Side-chain replacements in a nanobody against an antibiotic biosynthesis monooxygenase

The target is an antibiotic biosynthesis monooxygenase from Cyanobacteriota.

Target sequence: MTILTVIARIQAKPGMEKQMQQDLLDIVKPTRSEAGCITFDLLTDTNNPTIFMLYENWESQAALDAHFEQPYVKRVLAAYEVTLAEPIVANFLRKIEP

Starting nanobody, numbered sequentially rather than by an antibody scheme: QVQLVESGGALVQPGGSLRLSCAASGFTISSFLLRWYRQAPGKEREWVAGMITVYNAKSYEDSVKGRFTISRDDARNTVYLQMNSLKPEDTAVYYCNVFSRRSYWGQGTQVTVSS

This is the structural model for those sequences.
């Protein structure tokens, strides 16, 4: 089993920071309860209030696909029409062990 | 100049298949969201399928799930909607939508499913 690690950078439009934060926060607990979700952490940049990061670990791509089928996730995706400043950047990563 | 041009709409019998294309120019489809919508006569435009490019993640409206597939070809800068097992209720104008910093729409392509 290969863990799928993702770090996503999500930038809010100026003035939409609170809305973006709430939108993303609302999916944290439900996402952590999904089958195949190992880690789902919401982070904010301490210097730039428009920048949010998601640190995610998933058991498989199938688990990640199922995540994007969830109604609460579809709602956040629709909200990005109003809240998102820049295209989301995401890196798929592999942990390097000692 | 940014442009989205849909094609591939046709008249087809129930149970048939079509592949819709959405060719983008003036930007790359590696944008954040790729979506298909449809609008039947007298009805509101409704979301059909979406793809989040950076996650390579796909989602579908319940009534098309298992029958429709969204995909992309980065080399051709084109978004696709493969539609299988078509039903009369799939009859609509299908619109391509691409979101990056703003939303871009195509002009639509007509799909008609009839005997």
């Amino acid at each position: 089993m290969t863990i799928l690690t993702v770090i996503a950078r999500i930038q809010a439009k100026p003035g939409m920071e609170k809305q973006m934060q709430q939108d993303l926060l609302d999916i944290v607990k439900p996402t952590r309860s999904e089958a195949g979700c190992i880690t789902f952490d919401l982070l904010t940049d301490t210097n730039n209030p428009t920048i949010f990061m998601l640190y995610e670990n998933w058991e498989s791509q199938a688990a990640l696909d199922a995540h994007f089928e969830q109604p609460y996730v579809k709602r956040v995706l629709a909200a990005y029409e109003v809240t998102l400043a820049e295209p989301i950047v995401a890196n798929f990563l592999r942990k390097i062990e000692p | 100049q940014v442009q989205l041009v849909e094609s591939g709409g046709a008249l087809v019998q129930p149970g048939g298949s079509l592949r819709l294309s959405c060719a983008a120019s003036g930007f790359t489809i590696s944008s954040f969201l790729l979506r298909w919508y449809r609008q039947a006569p007298g009805k509101e435009r409704e979301w059909v399928a979406g793809m989040i490019t950076v996650y390579n993640a796909k989602s579908y409206e319940d009534s098309v799930k298992g029958r429709f597939t969204i995909s992309r070809d980065d080399a051709r800068n084109t978004v696709y909607l493969q539609m299988n097992s078509l039903k009369p209720e799939d009859t609509a104008v299908y619109y391509c939508n691409v979101f990056s910093r703003r939303s871009y729409w195509g002009q639509g392509t007509q799909v008609t499913v009839s005997s």

Every structure and binding outcome described here comes from computation rather than experiment.

If L33I is introduced into CDR1 of the starting nanobody, binding is predicted to suffer. The original leucine only grazes target L77, yet with isoleucine the complex can no longer be modelled reliably. So marginal a contact does not explain the result. The starting sequence remains the working design.

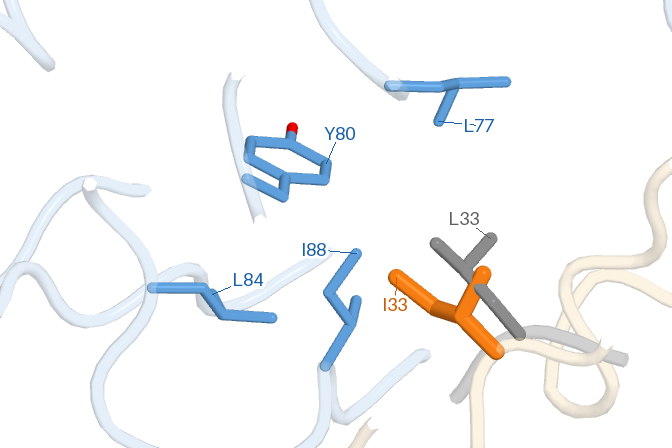
L33I with target L77, Y80, L84 and I88, showing the old side chain in gray, the new one in orange and target residues in blue. Only one of the repeated predictions is pictured each time, with dashes for its possible hydrogen bonds; the text follows the consensus of the predictions, so the two can differ.

Within CDR2, the A57S replacement increases the nanobody's predicted affinity. Alanine rests against target F68, and serine keeps that contact while adding a hydrogen bond to target D65. The hydroxyl probably supplies a partner for the carboxylate at little cost in space. Although the salt bridge between binder R35 and target E81 disappears from the model, this mutant becomes the working design.

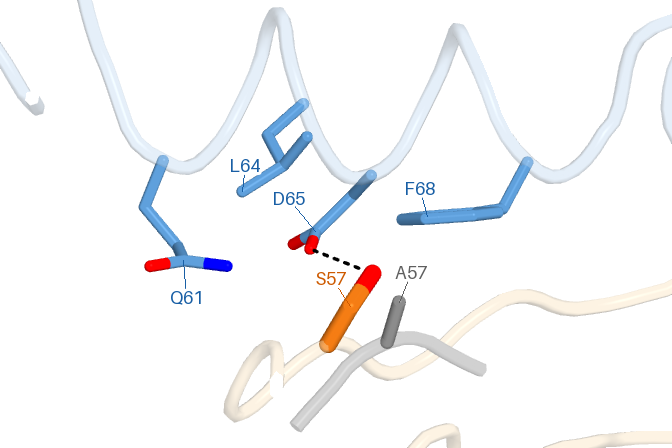
A57S with target Q61, L64, D65 and F68.

The L33I mutant, now made with S57 present, is likely to bind less avidly than the working design. This time the isoleucine settles against target L77, more closely than leucine does, so the contacts again fail to account for the loss. One possibility is that branching next to the backbone fits less well within the nanobody itself. L33 is retained.

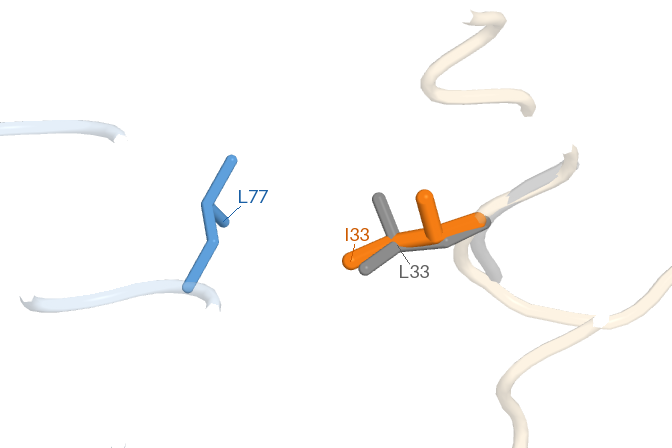
L33I in the S57 background, with target L77.

If S59A is introduced into CDR2, the predicted verdict is an improvement. Serine lies against target E69 without a recognizable hydrogen bond, whereas alanine touches both E69 and the ring of target F68. The salt bridge from binder R35 to target E81 also returns. A hydroxyl with no partner across the interface may be a liability, and a methyl group is a natural neighbour for an aromatic ring. A59 joins S57 in the working design.

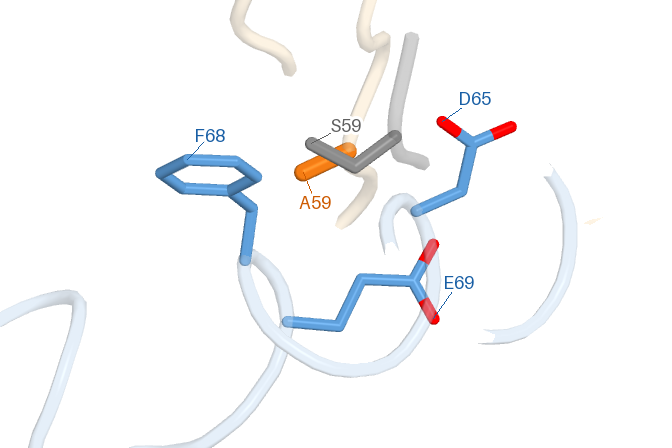
S59A with target D65, F68 and E69.

The S57N replacement sharply decreases the predicted affinity. In the working design, serine hydrogen-bonds to target Q61 and D65, while asparagine merely lies against target D65 and F68. Binder Y55 and N56 also lose their backbone hydrogen bonds to target Q61, and Y55 shifts its packing from target E56 to F92. A new contact between binder I52 and target L77 does not compensate. The larger amide seems to displace the loop, so S57 stays.

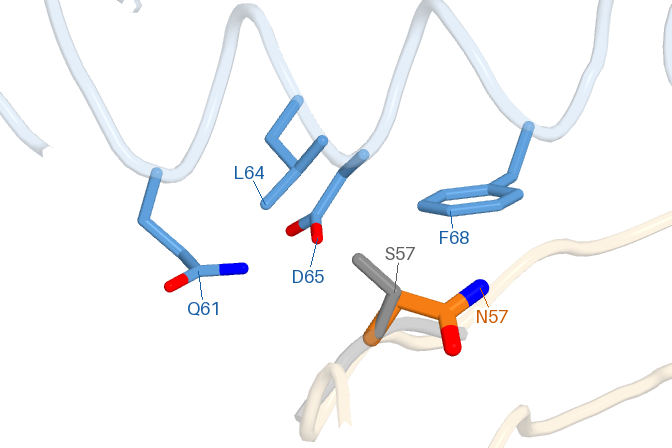
S57N with target Q61, L64, D65 and F68.

The S103G mutant, altered in CDR3, is likely to bind about as well as the working design. Serine offers a hydrogen bond to target E81, and glycine leaves only a faint contact there. The bond evidently contributes little, perhaps because E81 already pairs with binder R35. With no clear gain, the working design keeps S103.

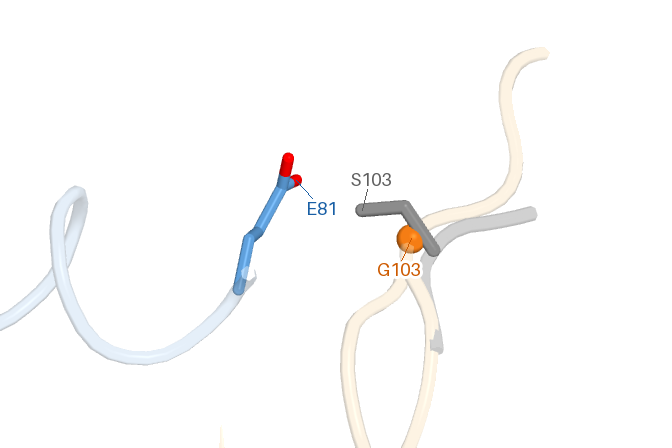
S103G with target E81.

If S103R is introduced instead, binding is expected to be impaired. Arginine lies along target E81 and exchanges the hydrogen bond for a salt bridge, but elsewhere binder A59 loses touch with target F68. The long side chain may nudge the nanobody out of its preferred seat, and a second positive partner for the same glutamate may add little. The replacement is set aside.

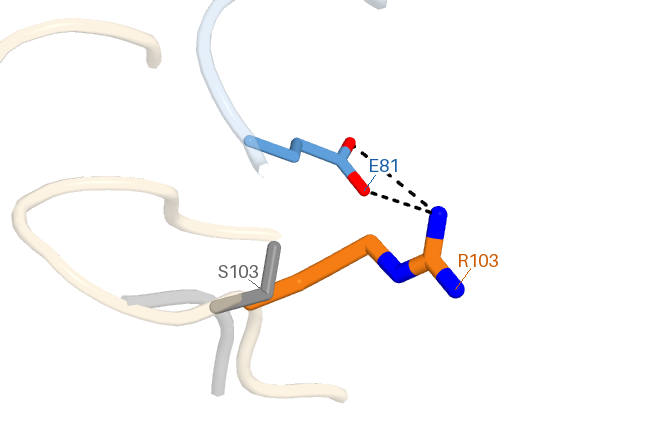
S103R with target E81.

Within CDR2, the V54G replacement greatly lowers the computed affinity. Valine covers I88 and A90 of the target, whereas glycine only skims target A90 and F92. Neighbouring binder Y55 gains a contact with A90 but loses its backbone hydrogen bond to target Q61. Glycine both removes nonpolar surface and frees the backbone, and either effect could unsettle the loop. V54 is kept.

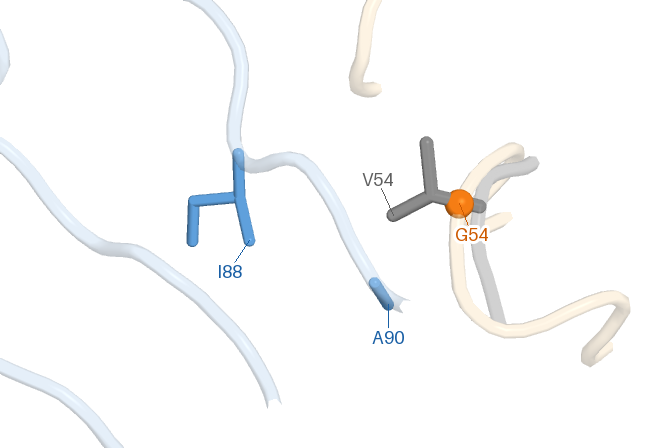
V54G with target I88 and A90.

The I52K mutant, also in CDR2, is likely to bind far less avidly than the working design. Isoleucine makes a hydrophobic contact with target F68, and with lysine no dependable arrangement of the complex emerges. There are thus no new contacts to interpret, but burying a charge against this nonpolar surface would plausibly be costly. I52 remains.

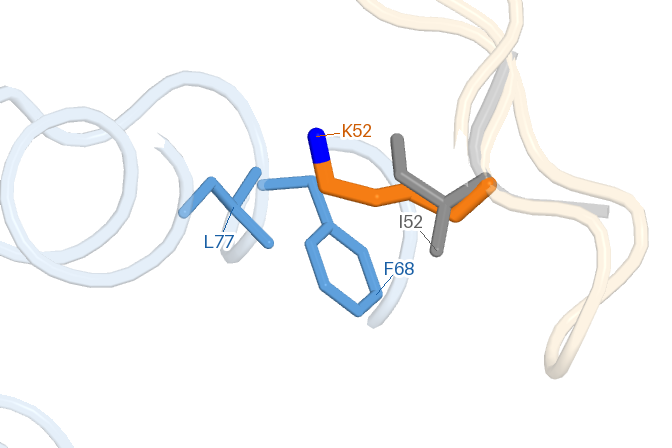
I52K laid onto the earlier design's pose, with target F68 and L77.

If V54P is introduced, the prediction is improved binding. Proline preserves valine's contact with target I88 but gives up the one with A90, and binder F99 draws away from target L84. The contacts alone therefore do not explain the gain. Proline restricts the backbone and may hold CDR2 in a shape suited to the target, an inference consistent with the poor result for flexible glycine. P54 enters the working design alongside S57 and A59.

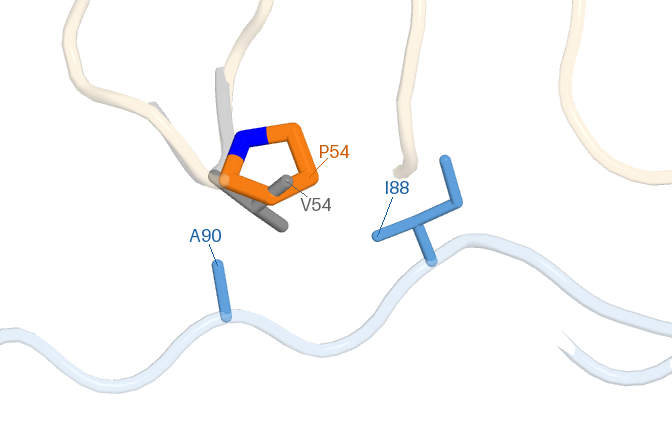
V54P with target I88 and A90.

At the next position in CDR2, the Y55V replacement severely reduces the predicted affinity. Tyrosine nestles among target V6, E56, L64, F68 and A90, with a hydrogen bond to E56 and a backbone hydrogen bond to target Q61. With valine, the nanobody cannot be placed on the target with any certainty. The short side chain presumably leaves much of this pocket empty, and it has no group to offer E56. Y55 is retained.

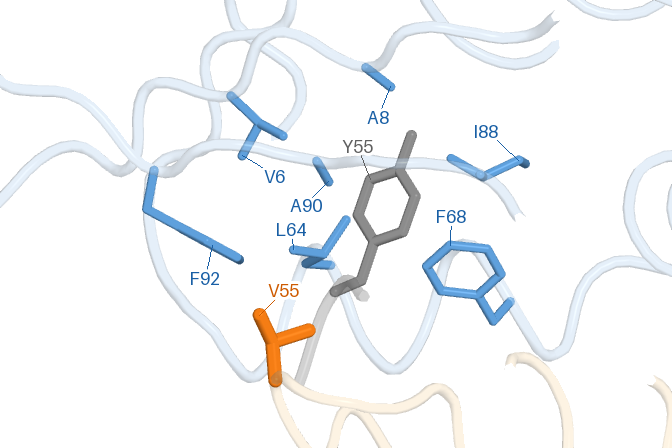
Y55V laid onto the earlier design's pose, with target V6, A8, L64, F68, I88, A90 and F92.

The P54W mutant is likely to bind much less avidly than the working design. Tryptophan reaches target A90 as well as I88, but binder F32, over in CDR1, loses its hold on target Y80, L84 and P87. The bulky ring appears to gain local contact at the expense of the adjacent patch, and proline's backbone restraint is lost too. The working design keeps P54.

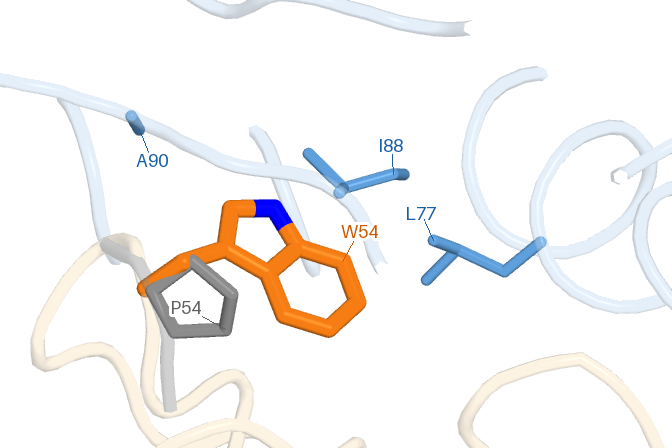
P54W with target L77, I88 and A90.

If S57L is introduced, a large impairment is predicted. Serine fits against target D65 and F68 and hydrogen-bonds to D65, whereas the leucine mutant yields no trustworthy model of the complex. Leucine cannot make that bond, but neither can the original alanine, so size is probably part of the problem. Together with the asparagine result, this suggests room for only a small side chain. S57 stays.

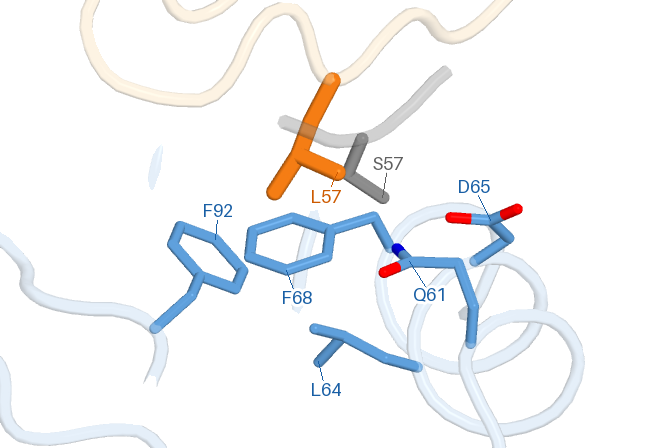
S57L with target Q61, L64, D65, F68 and F92.

The Y55F replacement decreases the nanobody's modelled affinity. Phenylalanine still occupies the pocket, touching target V6, A8, L64, F68, I88 and A90, and the backbone hydrogen bond to target Q61 survives. The contact and hydrogen bond with target E56, however, are gone. Because the loss is milder than with valine, the ring probably provides much of the anchoring, with the hydroxyl adding to it by satisfying E56. Tyrosine is kept.

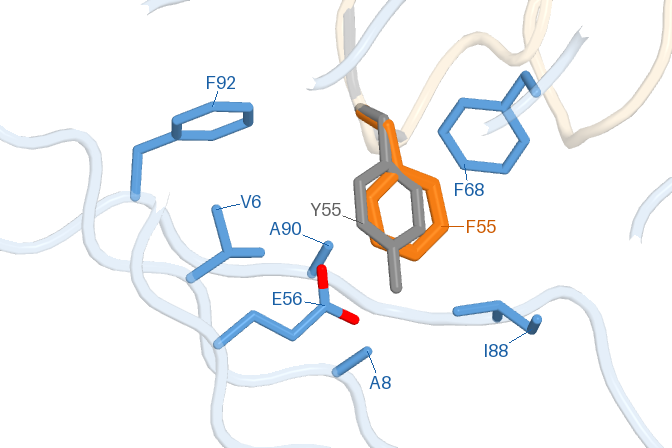
Y55F with target V6, A8, E56, F68, I88, A90 and F92.

The F32I mutant, altered in CDR1, is likely to bind far less avidly than the working design. Phenylalanine spans target Y80, L84, P87 and I88, while isoleucine reaches only P87 and I88. Binder F99 regains its contact with L84, but this does not make up the difference. Hydrophobic character alone seems insufficient without the reach and flat face of the ring. F32 remains.

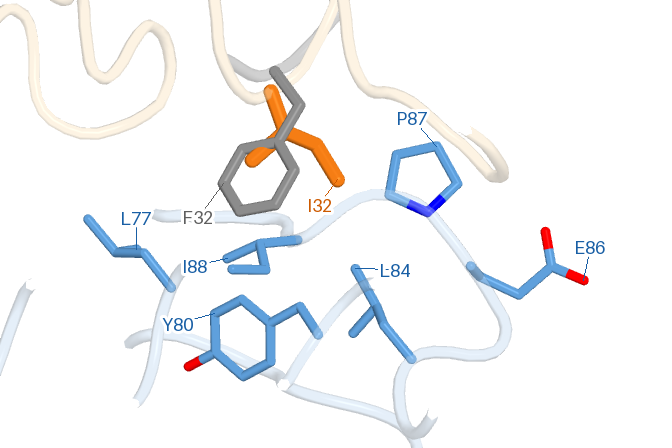
F32I with target L77, Y80, L84, E86, P87 and I88.

If F32T is introduced, binding is again predicted to weaken. Threonine makes no consistent contact with the target, and binder Y55 loses its backbone hydrogen bond to target Q61, although binder F99 once more meets target L84. The result supports a need for the ring at this position. The contacts do not explain why threonine costs less than isoleucine, which retains more of them. The working design is unchanged.

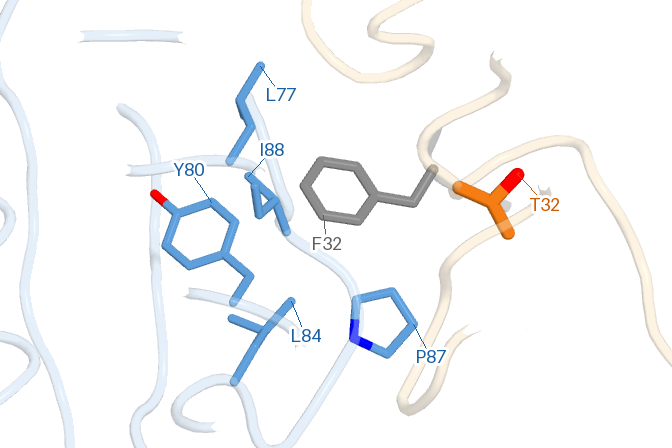
F32T with target L77, Y80, L84, P87 and I88.

The best design overall carries V54P, A57S and S59A, all in CDR2. Its interface is modelled with confidence, and it is predicted to bind far better than the starting nanobody.

Final sequence: QVQLVESGGALVQPGGSLRLSCAASGFTISSFLLRWYRQAPGKEREWVAGMITPYNSKAYEDSVKGRFTISRDDARNTVYLQMNSLKPEDTAVYYCNVFSRRSYWGQGTQVTVSS

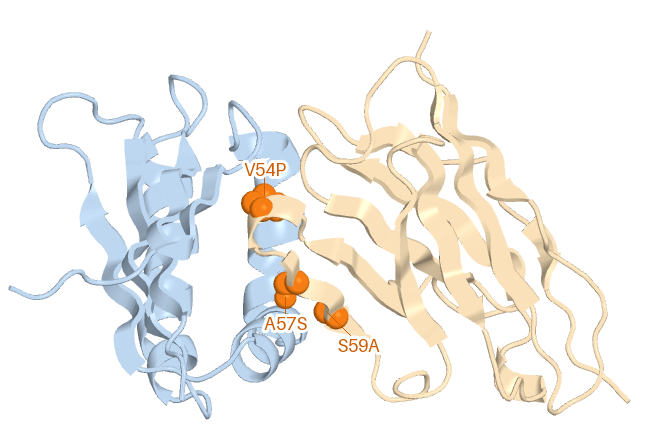
The whole final complex, with the target in pale blue, the nanobody in pale orange and side chains that differ from the start as orange spheres.

Against this target, the predictions favor two aromatic anchors. Binder position 55 calls for tyrosine, whose ring fills the pocket around target V6, L64, F68 and A90 and whose hydroxyl meets target E56. Binder position 32 calls for a ring such as phenylalanine to span target Y80, L84, P87 and I88. Around them, the favored binder residues are a compact, rigid proline at 54 against target I88, a hydrophobic isoleucine at 52 and a small alanine at 59 against target F68, a serine at 57 to hydrogen-bond with target D65, and leucine at 33 beside target L77.

The final model also pairs binder R35, K65 and R101 with target E81, E69 and E86, respectively, and rests binder W47 on target K74 and binder F99 on target Y80 and E81. Backbone hydrogen bonds link binder Y55 and N56 to target Q61, and binder Y60 to target E69. Apart from Y55, none of these residues is replaced in any mutant, so their individual worth is untested.

The predictions argue against shrinking either anchor or removing the hydroxyl of binder Y55. They also disfavor lysine at binder position 52, glycine or tryptophan at 54, side chains larger than serine at 57, isoleucine at 33 and arginine at 103. An added contact or salt bridge is not enough in itself, and the favored side chains are those that suit their own site while leaving both anchors seated.